Researcher: The target is a thioesterase from Gammaproteobacteria: MDALGHLNNVVYYRYAETARIHYLEKLGMFNKQSFLVLAQASCKYILPVVYPETLQIGVRCKKIGTTSIVFEYLFYSQQQQKTVATAQAVVVNLDKETNKSKPWSEQQRQDVFALEQTVNHIPEH

The starting binder is a nanobody: QVQLVETGGGLVQPGGSLRLSCTASGFTVGSYTMTWYRQAPGKQRELVAVILSGSGATNYTDSVRGRFTISRDNTKNMVYLQMNSLKPEDTAVYYCNVFRDSSWGQGTQVTVSS

Backbone model:
């Protein structure tokens, strides 16, 4: 909480990071030959959140490019019954040895599409 | 060359359980994203469950989450769908497949009625 008793904006980025890590773990995208870097992150604050509130966090793949994924987040307050914030993050797949961008495998791409289809969503691609 | 044979369907009362099996040949199920779909009369085939090729993680549509469990046995080259707390709206022909593959088996009929 910040000095005014509101949820600090840095905490939204921490929540988004946690959700992103769980999503990527489901996909098996942490491995010895590559690593994922956060290239961009943004958050739109819609409504203030005060202590105590319970937030539900949704994450999905908005777009999967050749070497990147754009994640999209929705923060929902149970107490307010409203979306209180949205966010986006861009993650890039890098080769650990060269530090250059590395394409997602076809298998990784299919896993993303399969996971998203369970919520009737087709990422941009 | 690729064949998928679904079994285990039947008639069950609401609240009951069934376990569907999918026997695969011509490929190794552990190397692919495997799915269960269902098609109710007059409706389009819809995805209900996935097991991902990378991590083996699973996911489900909201209508079945918490009631259905997809799993696989790589030694037997089989995929399963455990269906608990069945409802009349689960009535459909169930198919297993590799995600986005166009070849379909005969499916197995699940009927949930009192």
């Amino acid at each position: 909480m910040d000095a005014l008793g509101h949820l600090n904006n840095v905490v939204y980025y921490r929540y988004a990071e946690t959700a992103r890590i769980h999503y990527l773990e489901k996909l098996g995208m942490f491995n010895k030959q590559s690593f994922l870097v956060l290239a961009q992150a943004s958050c739109k604050y819609i409504l203030p959140v005060v202590y105590p509130e319970t937030l539900q966090i949704g994450v999905r793949c908005k777009k999967i490019g050749t070497t990147s994924i754009v994640f999209e987040y929705l923060f929902y307050s149970q107490q307010q019954q409203k979306t209180v914030a949205t966010a986006q993050a861009v993650v890039v797949n890098l080769d650990k040895e060269t530090n250059k961008s590395k394409p997602w495998s076809e298998q990784q791409r299919q896993d993303v599409f399969a996971l998203e289809q369970t919520v009737n969503h087709i990422p941009e691609h | 060359q690729v064949q998928l044979v679904e079994t285990g369907g039947g008639l069950v009362q609401p609240g009951g359980s069934l376990r569907l099996s999918c026997t695969a040949s011509g490929f190794t199920v552990g190397s692919y994203t495997m799915t269960w779909y269902r098609q109710a009369p007059g409706k389009q085939r819809e995805l209900v469950a996935v097991i991902l090729s990378g991590s083996g993680a699973t996911n489900y549509t909201d209508s079945v989450r918490g009631r259905f469990t997809i799993s696989r046995d790589n030694t037997k080259n089989m995929v399963y769908l455990q269906m608990n707390s069945l409802k009349p709206e689960d009535t459909a022909v169930y198919y297993c497949n590799v995600f986005r593959d166009s070849s379909w088996g005969q499916g197995t009929q699940v009927t949930v009625s009192s």

Where do they meet?

Modeller: Mainly along the target's helix from Q107 to T118, and at a neighbouring helix end around its K26. Numbering is sequential along each chain, with no antibody scheme. The binder's T33 in CDR1 and S53 and G54 in CDR2 hydrogen-bond to the target's D111, while F99 and R100 in CDR3 lie against its F113. Every structure here, and every gain, loss or tie, is computed rather than measured.

Researcher: In the first round, would S31D+A57I make a stronger or weaker candidate?

Modeller: Much weaker, it seems, with no reliable binding pose predicted. The binder's S31 in CDR1 has no stable contact, while A57 in CDR2 rests against the target's K26. Branched isoleucine might crowd that spot, but the mutations can't be separated.

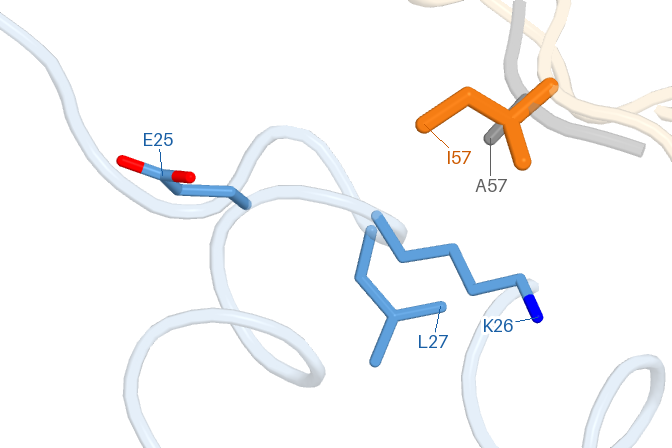
A57I near the target's E25, K26 and L27, with the old side chain gray, the new one orange and target residues blue. Only one of the repeated predictions is pictured each time, with dashes for its possible hydrogen bonds; some don't hold up in repeat predictions, and the text doesn't count them.

Researcher: Does T33V+R100Q gain or lose affinity?

Modeller: Neither; predicted affinity is about conserved. Valine gives up the hydrogen bond to the target's D111 but nestles against Q110, D111 and A114, perhaps a fair trade. Glutamine only grazes the target's Q110 and F113, where arginine leaned on F113. The binder's T58 also gains a backbone hydrogen bond to the target's K26. The starting design stays.

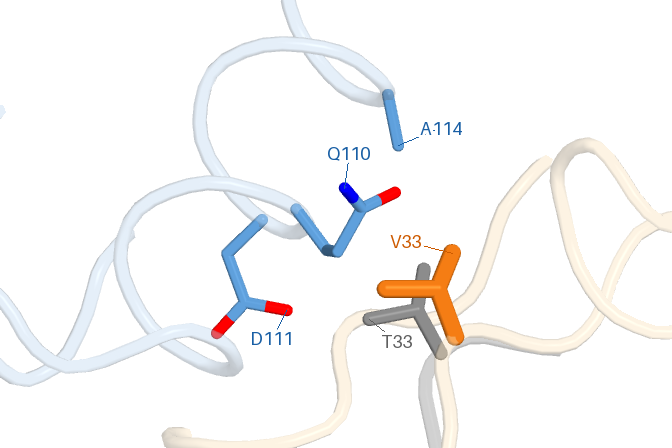
T33V beside the target's Q110, D111 and A114.

Researcher: Is F99N+R100K an upgrade?

Modeller: No, it's a large predicted downgrade. The binder's F99 covers the target's F113, A114 and Q117, whereas small, polar asparagine reaches only Q110. Lysine finds no lasting contact, and the binder's S53 and G54 lose their backbone bonds to the target's D111. Losing the aromatic cover is a plausible cause, though both mutations may contribute.

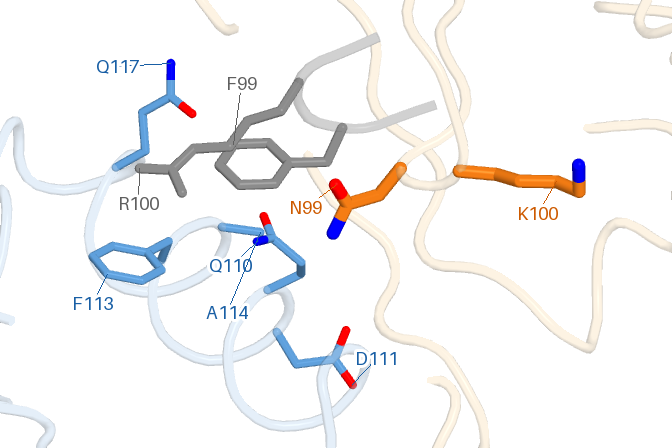
F99N+R100K with the target's Q110, D111, F113, A114 and Q117.

Researcher: With T33K+A57D, does the binder hold on any differently?

Modeller: Yes, it's predicted to lose hold badly, with no dependable pose. On paper the charges suit the target, lysine near its D111 and aspartate near its K26. Lysine may simply be too long for threonine's space, though this pair doesn't isolate it.

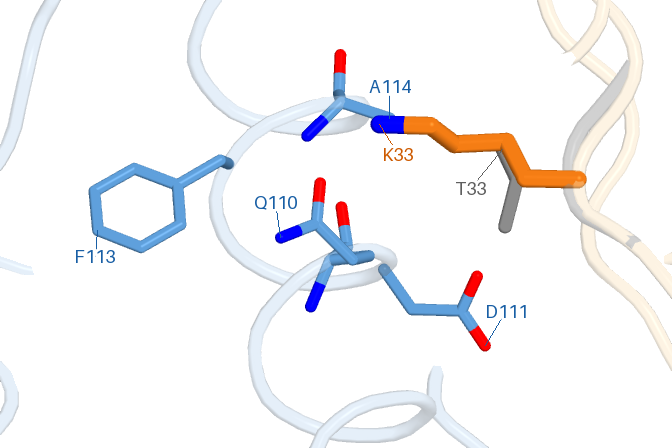
T33K, laid onto the earlier design's pose, with the target's Q110, D111, F113 and A114.

Researcher: What is the expected outcome of S53H+A57D?

Modeller: Probably greatly diminished binding; the model can't place the binder with confidence. Its S53 hydrogen-bonds to the target's Q107 and D111, and a histidine ring may not fit where that small hydroxyl does. The share owed to A57D is unclear.

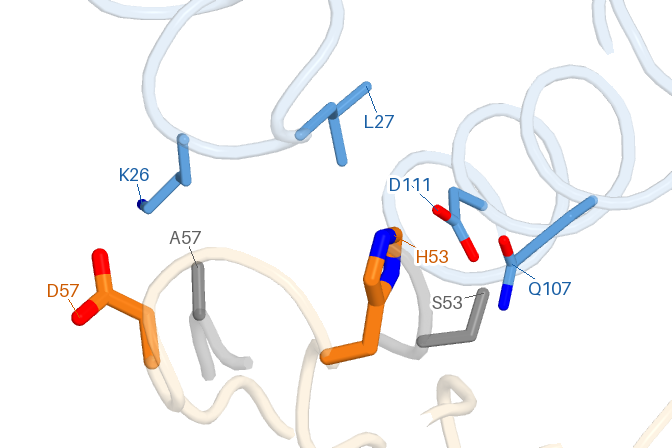
S53H+A57D with the target's K26, L27, Q107 and D111.

Researcher: Would L52F+F99Y be stronger or weaker?

Modeller: Stronger, it seems, and it becomes the running best. In CDR2, L52 touches only the target's D111, while phenylalanine spreads across K26, L27, D111 and L115, bridging both helices. Tyrosine keeps the ring's contacts, adds the target's Q110, and hydrogen-bonds to Q117 and the F113 backbone. The binder's T33 gains a bond to the target's Q107, while V50 and S53 shed some contacts. This round alone can't divide the credit.

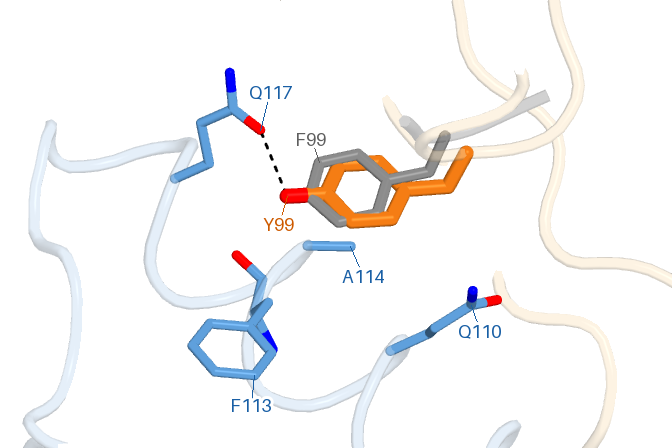
F99Y against the target's Q110, F113, A114 and Q117.

Researcher: Does T33V+Y99F gain or lose against that new running best?

Modeller: It loses predicted affinity. Both mutations remove a hydroxyl, so position 33 stops bonding to the target's Q107 and D111, and position 99 to its F113 and Q117. The binder's F52 also shifts from the target's K26 toward A114. Valine's packing and new backbone bonds from the binder's S31 and S53 apparently don't compensate.

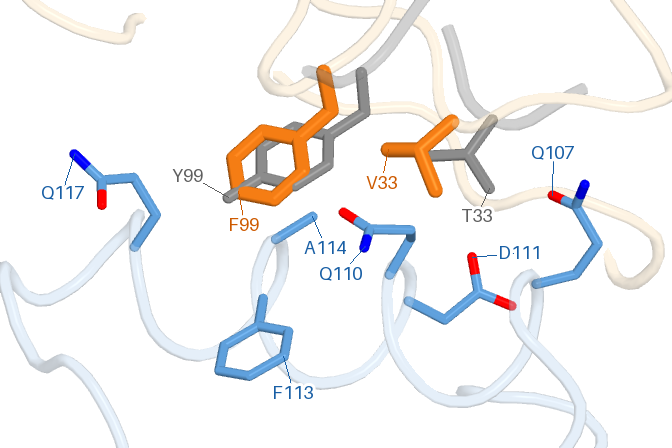
T33V+Y99F with the target's Q107, Q110, D111, F113, A114 and Q117.

Researcher: Is F52W+N59L an upgrade?

Modeller: No, a steep predicted downgrade, without a credible pose. Tryptophan may be too large for phenylalanine's place between the helices. The binder's N59 in CDR2 sits against the target's L115 and hydrogen-bonds to T118, a bond leucine's side chain can't make. Either could be responsible.

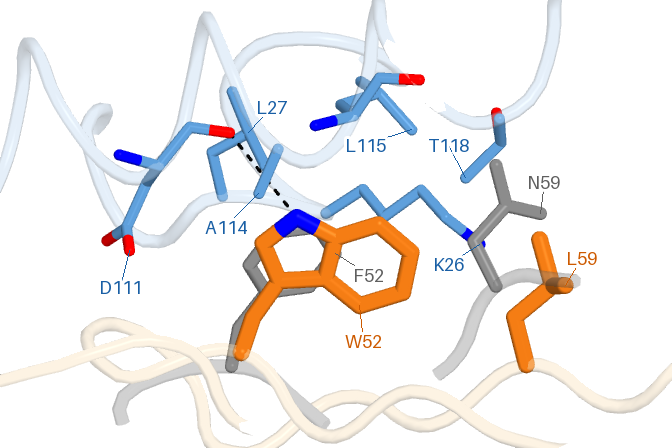
F52W+N59L with the target's K26, L27, D111, A114, L115 and T118.

Researcher: Does T33H+F52N change the hold?

Modeller: Yes, the modelled hold is far poorer, and no trustworthy pose emerges. Histidine puts a ring where threonine bonds to the target's Q107 and D111, while asparagine removes the ring covering its L27 and L115. Crowding and lost hydrophobic contact are both plausible.

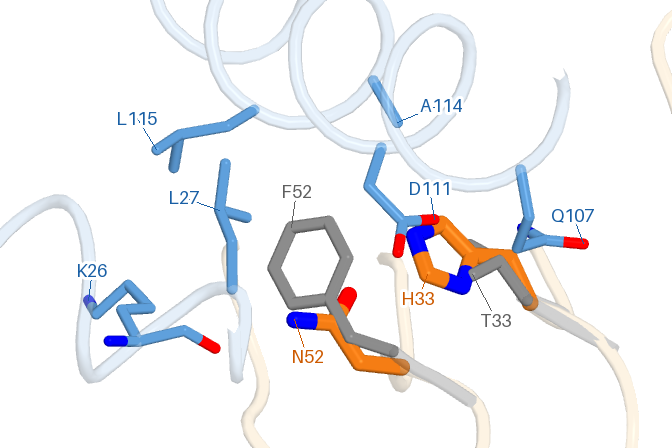
T33H+F52N, laid onto the earlier design's pose, with the target's K26, L27, Q107, D111, A114 and L115.

Researcher: What should we expect from Y32T+F52K?

Modeller: Probably much diminished binding, with the placement unresolved. The binder's Y32 in CDR1 merely brushes the target's Q107, so I suspect F52K more. It would put a positive charge among the target's leucines and beside its K26.

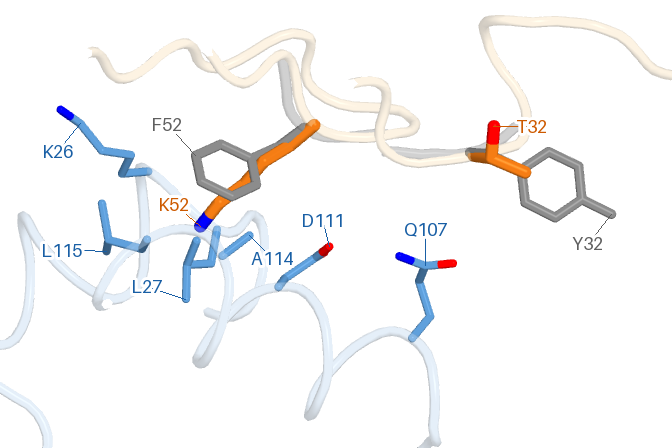
Y32T+F52K, laid onto the earlier design's pose, with the target's K26, L27, Q107, D111, A114 and L115.

Researcher: Would V50T+R100S be stronger or weaker?

Modeller: Far weaker, it seems, with no convincing pose. In the running best, V50 in CDR2 only skims the target's A114 and T118, and R100 has no steady partner, so the contacts don't explain a loss this large.

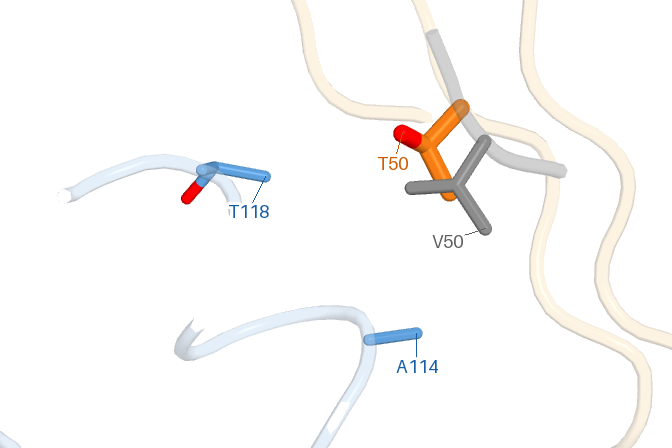
V50T near the target's A114 and T118.

Researcher: Does A57V+N59W gain or lose affinity?

Modeller: It loses heavily in the prediction, and the binder has no settled position. Valine adds branching beside the target's K26, while tryptophan replaces asparagine's bond to its T118 with a bulky ring. That may overfill this edge of the interface.

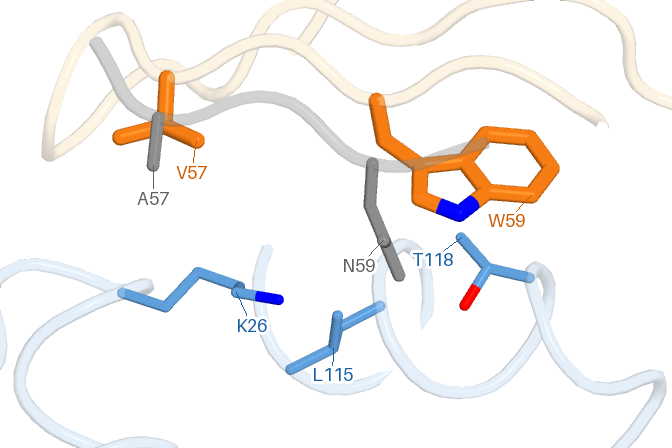
A57V+N59W with the target's K26, L115 and T118.

Researcher: Is Y32R+T58S an upgrade?

Modeller: Yes, it's a predicted upgrade, and both mutations carry forward. Arginine makes no lasting contact, and serine in CDR2, like threonine, hardly reaches the target's K26. The gains lie elsewhere: the binder's F52 now meets the target's A114, and N59 hydrogen-bonds to its K26. The loops may settle differently, but the mutated residues' own contacts don't explain it.

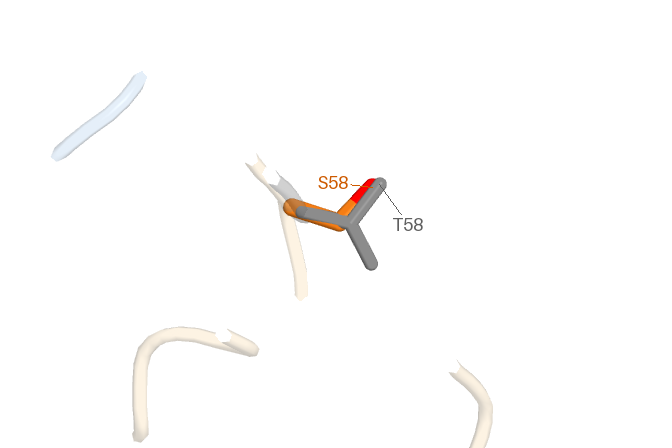
T58S, with no target residue close enough to be drawn.

Researcher: With G54I alone, does the binder hold on differently?

Modeller: Yes, it's predicted to hold on better, making this the running best. Glycine has no steady contact by this point. Isoleucine reaches the target's G28, Q107 and Q108, and its backbone bonds to D111. The binder's S31 and S53 gain backbone bonds to the target's Q107 and D111 respectively, and V50 meets its A114, though T33 lets go of Q107. The side chain seems to fill vacant space and steady CDR2.

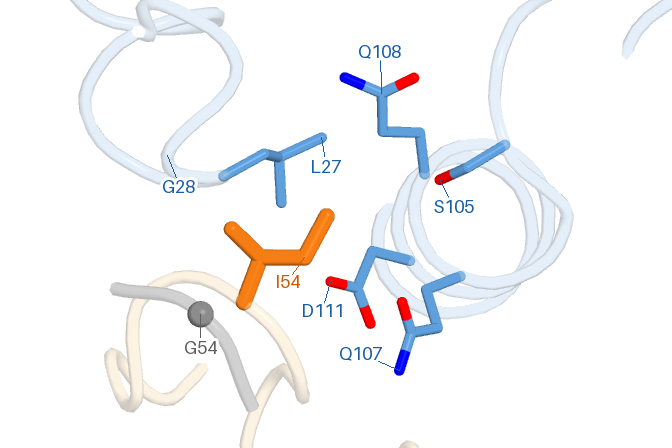
G54I with the target's L27, G28, S105, Q107, Q108 and D111.

Researcher: What is the expected outcome of S31G+V50I?

Modeller: Probably diminished binding. Glycine keeps the backbone bond to the target's Q107, and isoleucine adds its T118 to valine's contact with A114. The contacts don't account for the drop; a looser CDR1 or a tight fit at position 50 is only a guess.

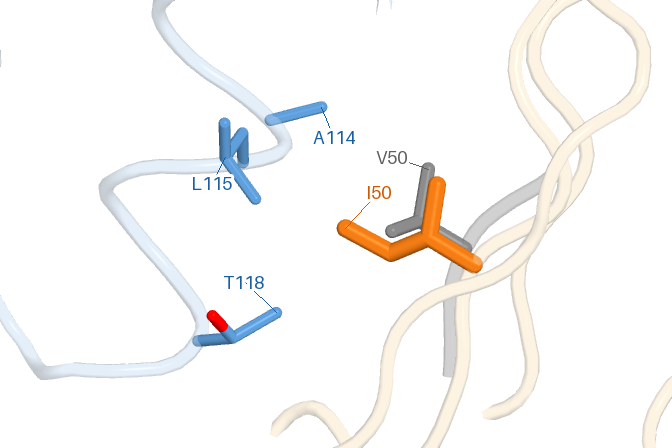
V50I beside the target's A114, L115 and T118.

Researcher: Would S53N+R100Y be stronger or weaker?

Modeller: Weaker, it seems. Serine bonds to the target's D111 through both side chain and backbone, while asparagine only brushes Q107 and D111. Tyrosine meets the target's Q110 instead of F113. The binder's S31 and I54 lose their backbone bonds, and V50 leaves the target's A114, suggesting a disturbance across the interface.

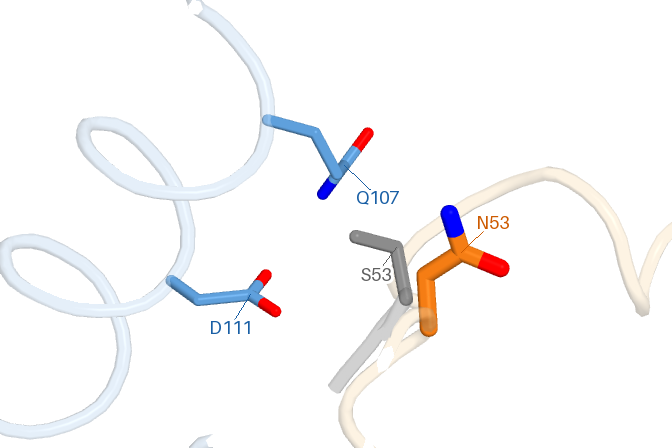
S53N near the target's Q107 and D111.

Researcher: Does F52W on its own gain or lose affinity?

Modeller: It loses a great deal of predicted affinity, with no reliable pose, and here one mutation is responsible. Phenylalanine lies among the target's K26, L27, D111, A114 and L115, a space that seems too tight for tryptophan. That could also suffice to explain F52W+N59L.

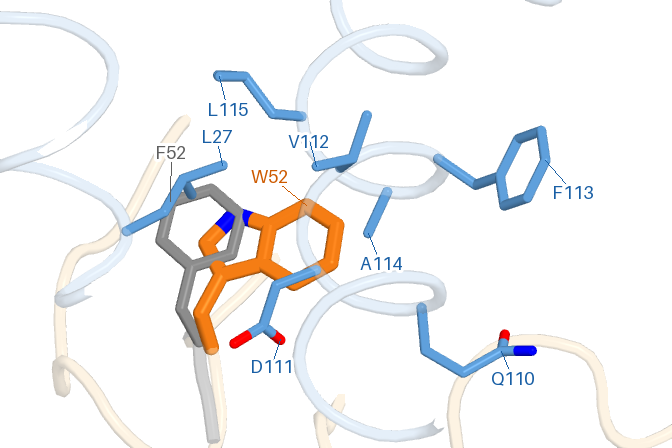
F52W, laid onto the earlier design's pose, with the target's L27, Q110, D111, V112, F113, A114 and L115.

Researcher: Is A57D+S58W an upgrade?

Modeller: No, it's a predicted sideways move, so the running best stays. Aspartate keeps alanine's contact with the target's K26 and adds a salt bridge, perhaps offset by the cost of shedding water. Tryptophan retains serine's backbone bond to the same residue. Since A57D is tolerated here, suspicion for the earlier losses shifts toward T33K and S53H, although the surrounding design differs.

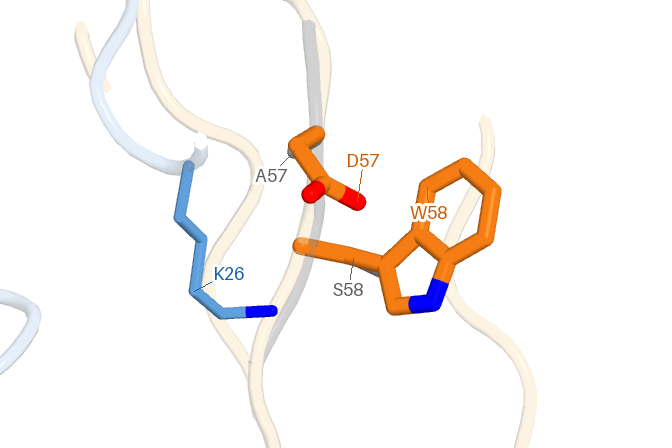
A57D+S58W beside the target's K26.

Researcher: With Y99F alone, does the hold change?

Modeller: Not really; it's predicted to be much the same, and tyrosine stays. Phenylalanine loses the hydrogen bonds but still covers the target's Q110, F113, A114 and Q117, so the ring appears to matter more than the hydroxyl. That hints that L52F drove the gain from L52F+F99Y, and that T33V contributed to the loss from T33V+Y99F, despite being tolerated alongside R100Q.

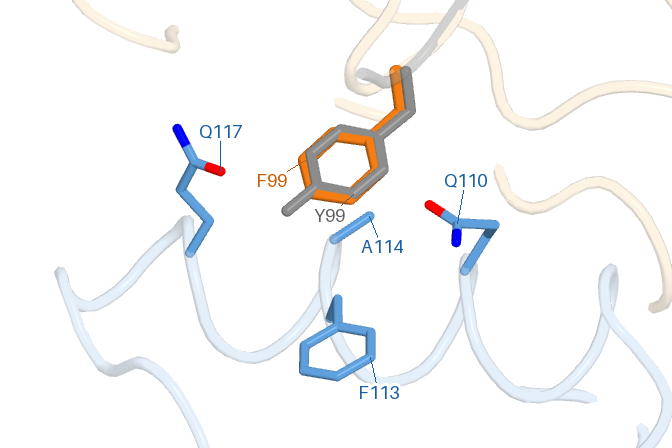
Y99F against the target's Q110, F113, A114 and Q117.

Researcher: Which design is best overall?

Modeller: The one carrying Y32R+L52F+G54I+T58S+F99Y, which has a confidently modelled interface and is predicted to bind far better than the start: QVQLVETGGGLVQPGGSLRLSCTASGFTVGSRTMTWYRQAPGKQRELVAVIFSISGASNYTDSVRGRFTISRDNTKNMVYLQMNSLKPEDTAVYYCNVYRDSSWGQGTQVTVSS

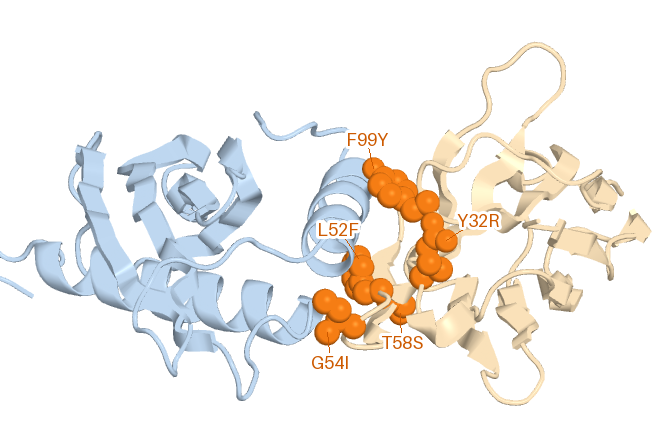
The final complex, with the target pale blue, the binder pale orange and side chains that differ from the start as orange spheres.

Researcher: What does this target want from a binder?

Modeller: The predictions favor a CDR2 that bridges its two helices. That means phenylalanine at the binder's position 52, over the target's L27 and L115, and isoleucine at 54, reaching its G28, Q107 and Q108. They favor small hydroxyl residues, T33 and S53, bonding to the target's D111, and phenylalanine or tyrosine at 99 covering its F113, A114 and Q117. The binder's V50 and N59 are worth keeping, with framework L47 and T61 completing the contact around the target's T118. R32 and S58 help as a pair for unclear reasons, and a salt bridge to the target's K26 brings no evident gain.

The clearest thing to avoid is tryptophan at 52. On the weaker evidence of paired mutations, the predictions also disfavor polar or charged residues at 52, losing the ring at 99, branched side chains at 57, and bulkier ones at 33, 53 and 59.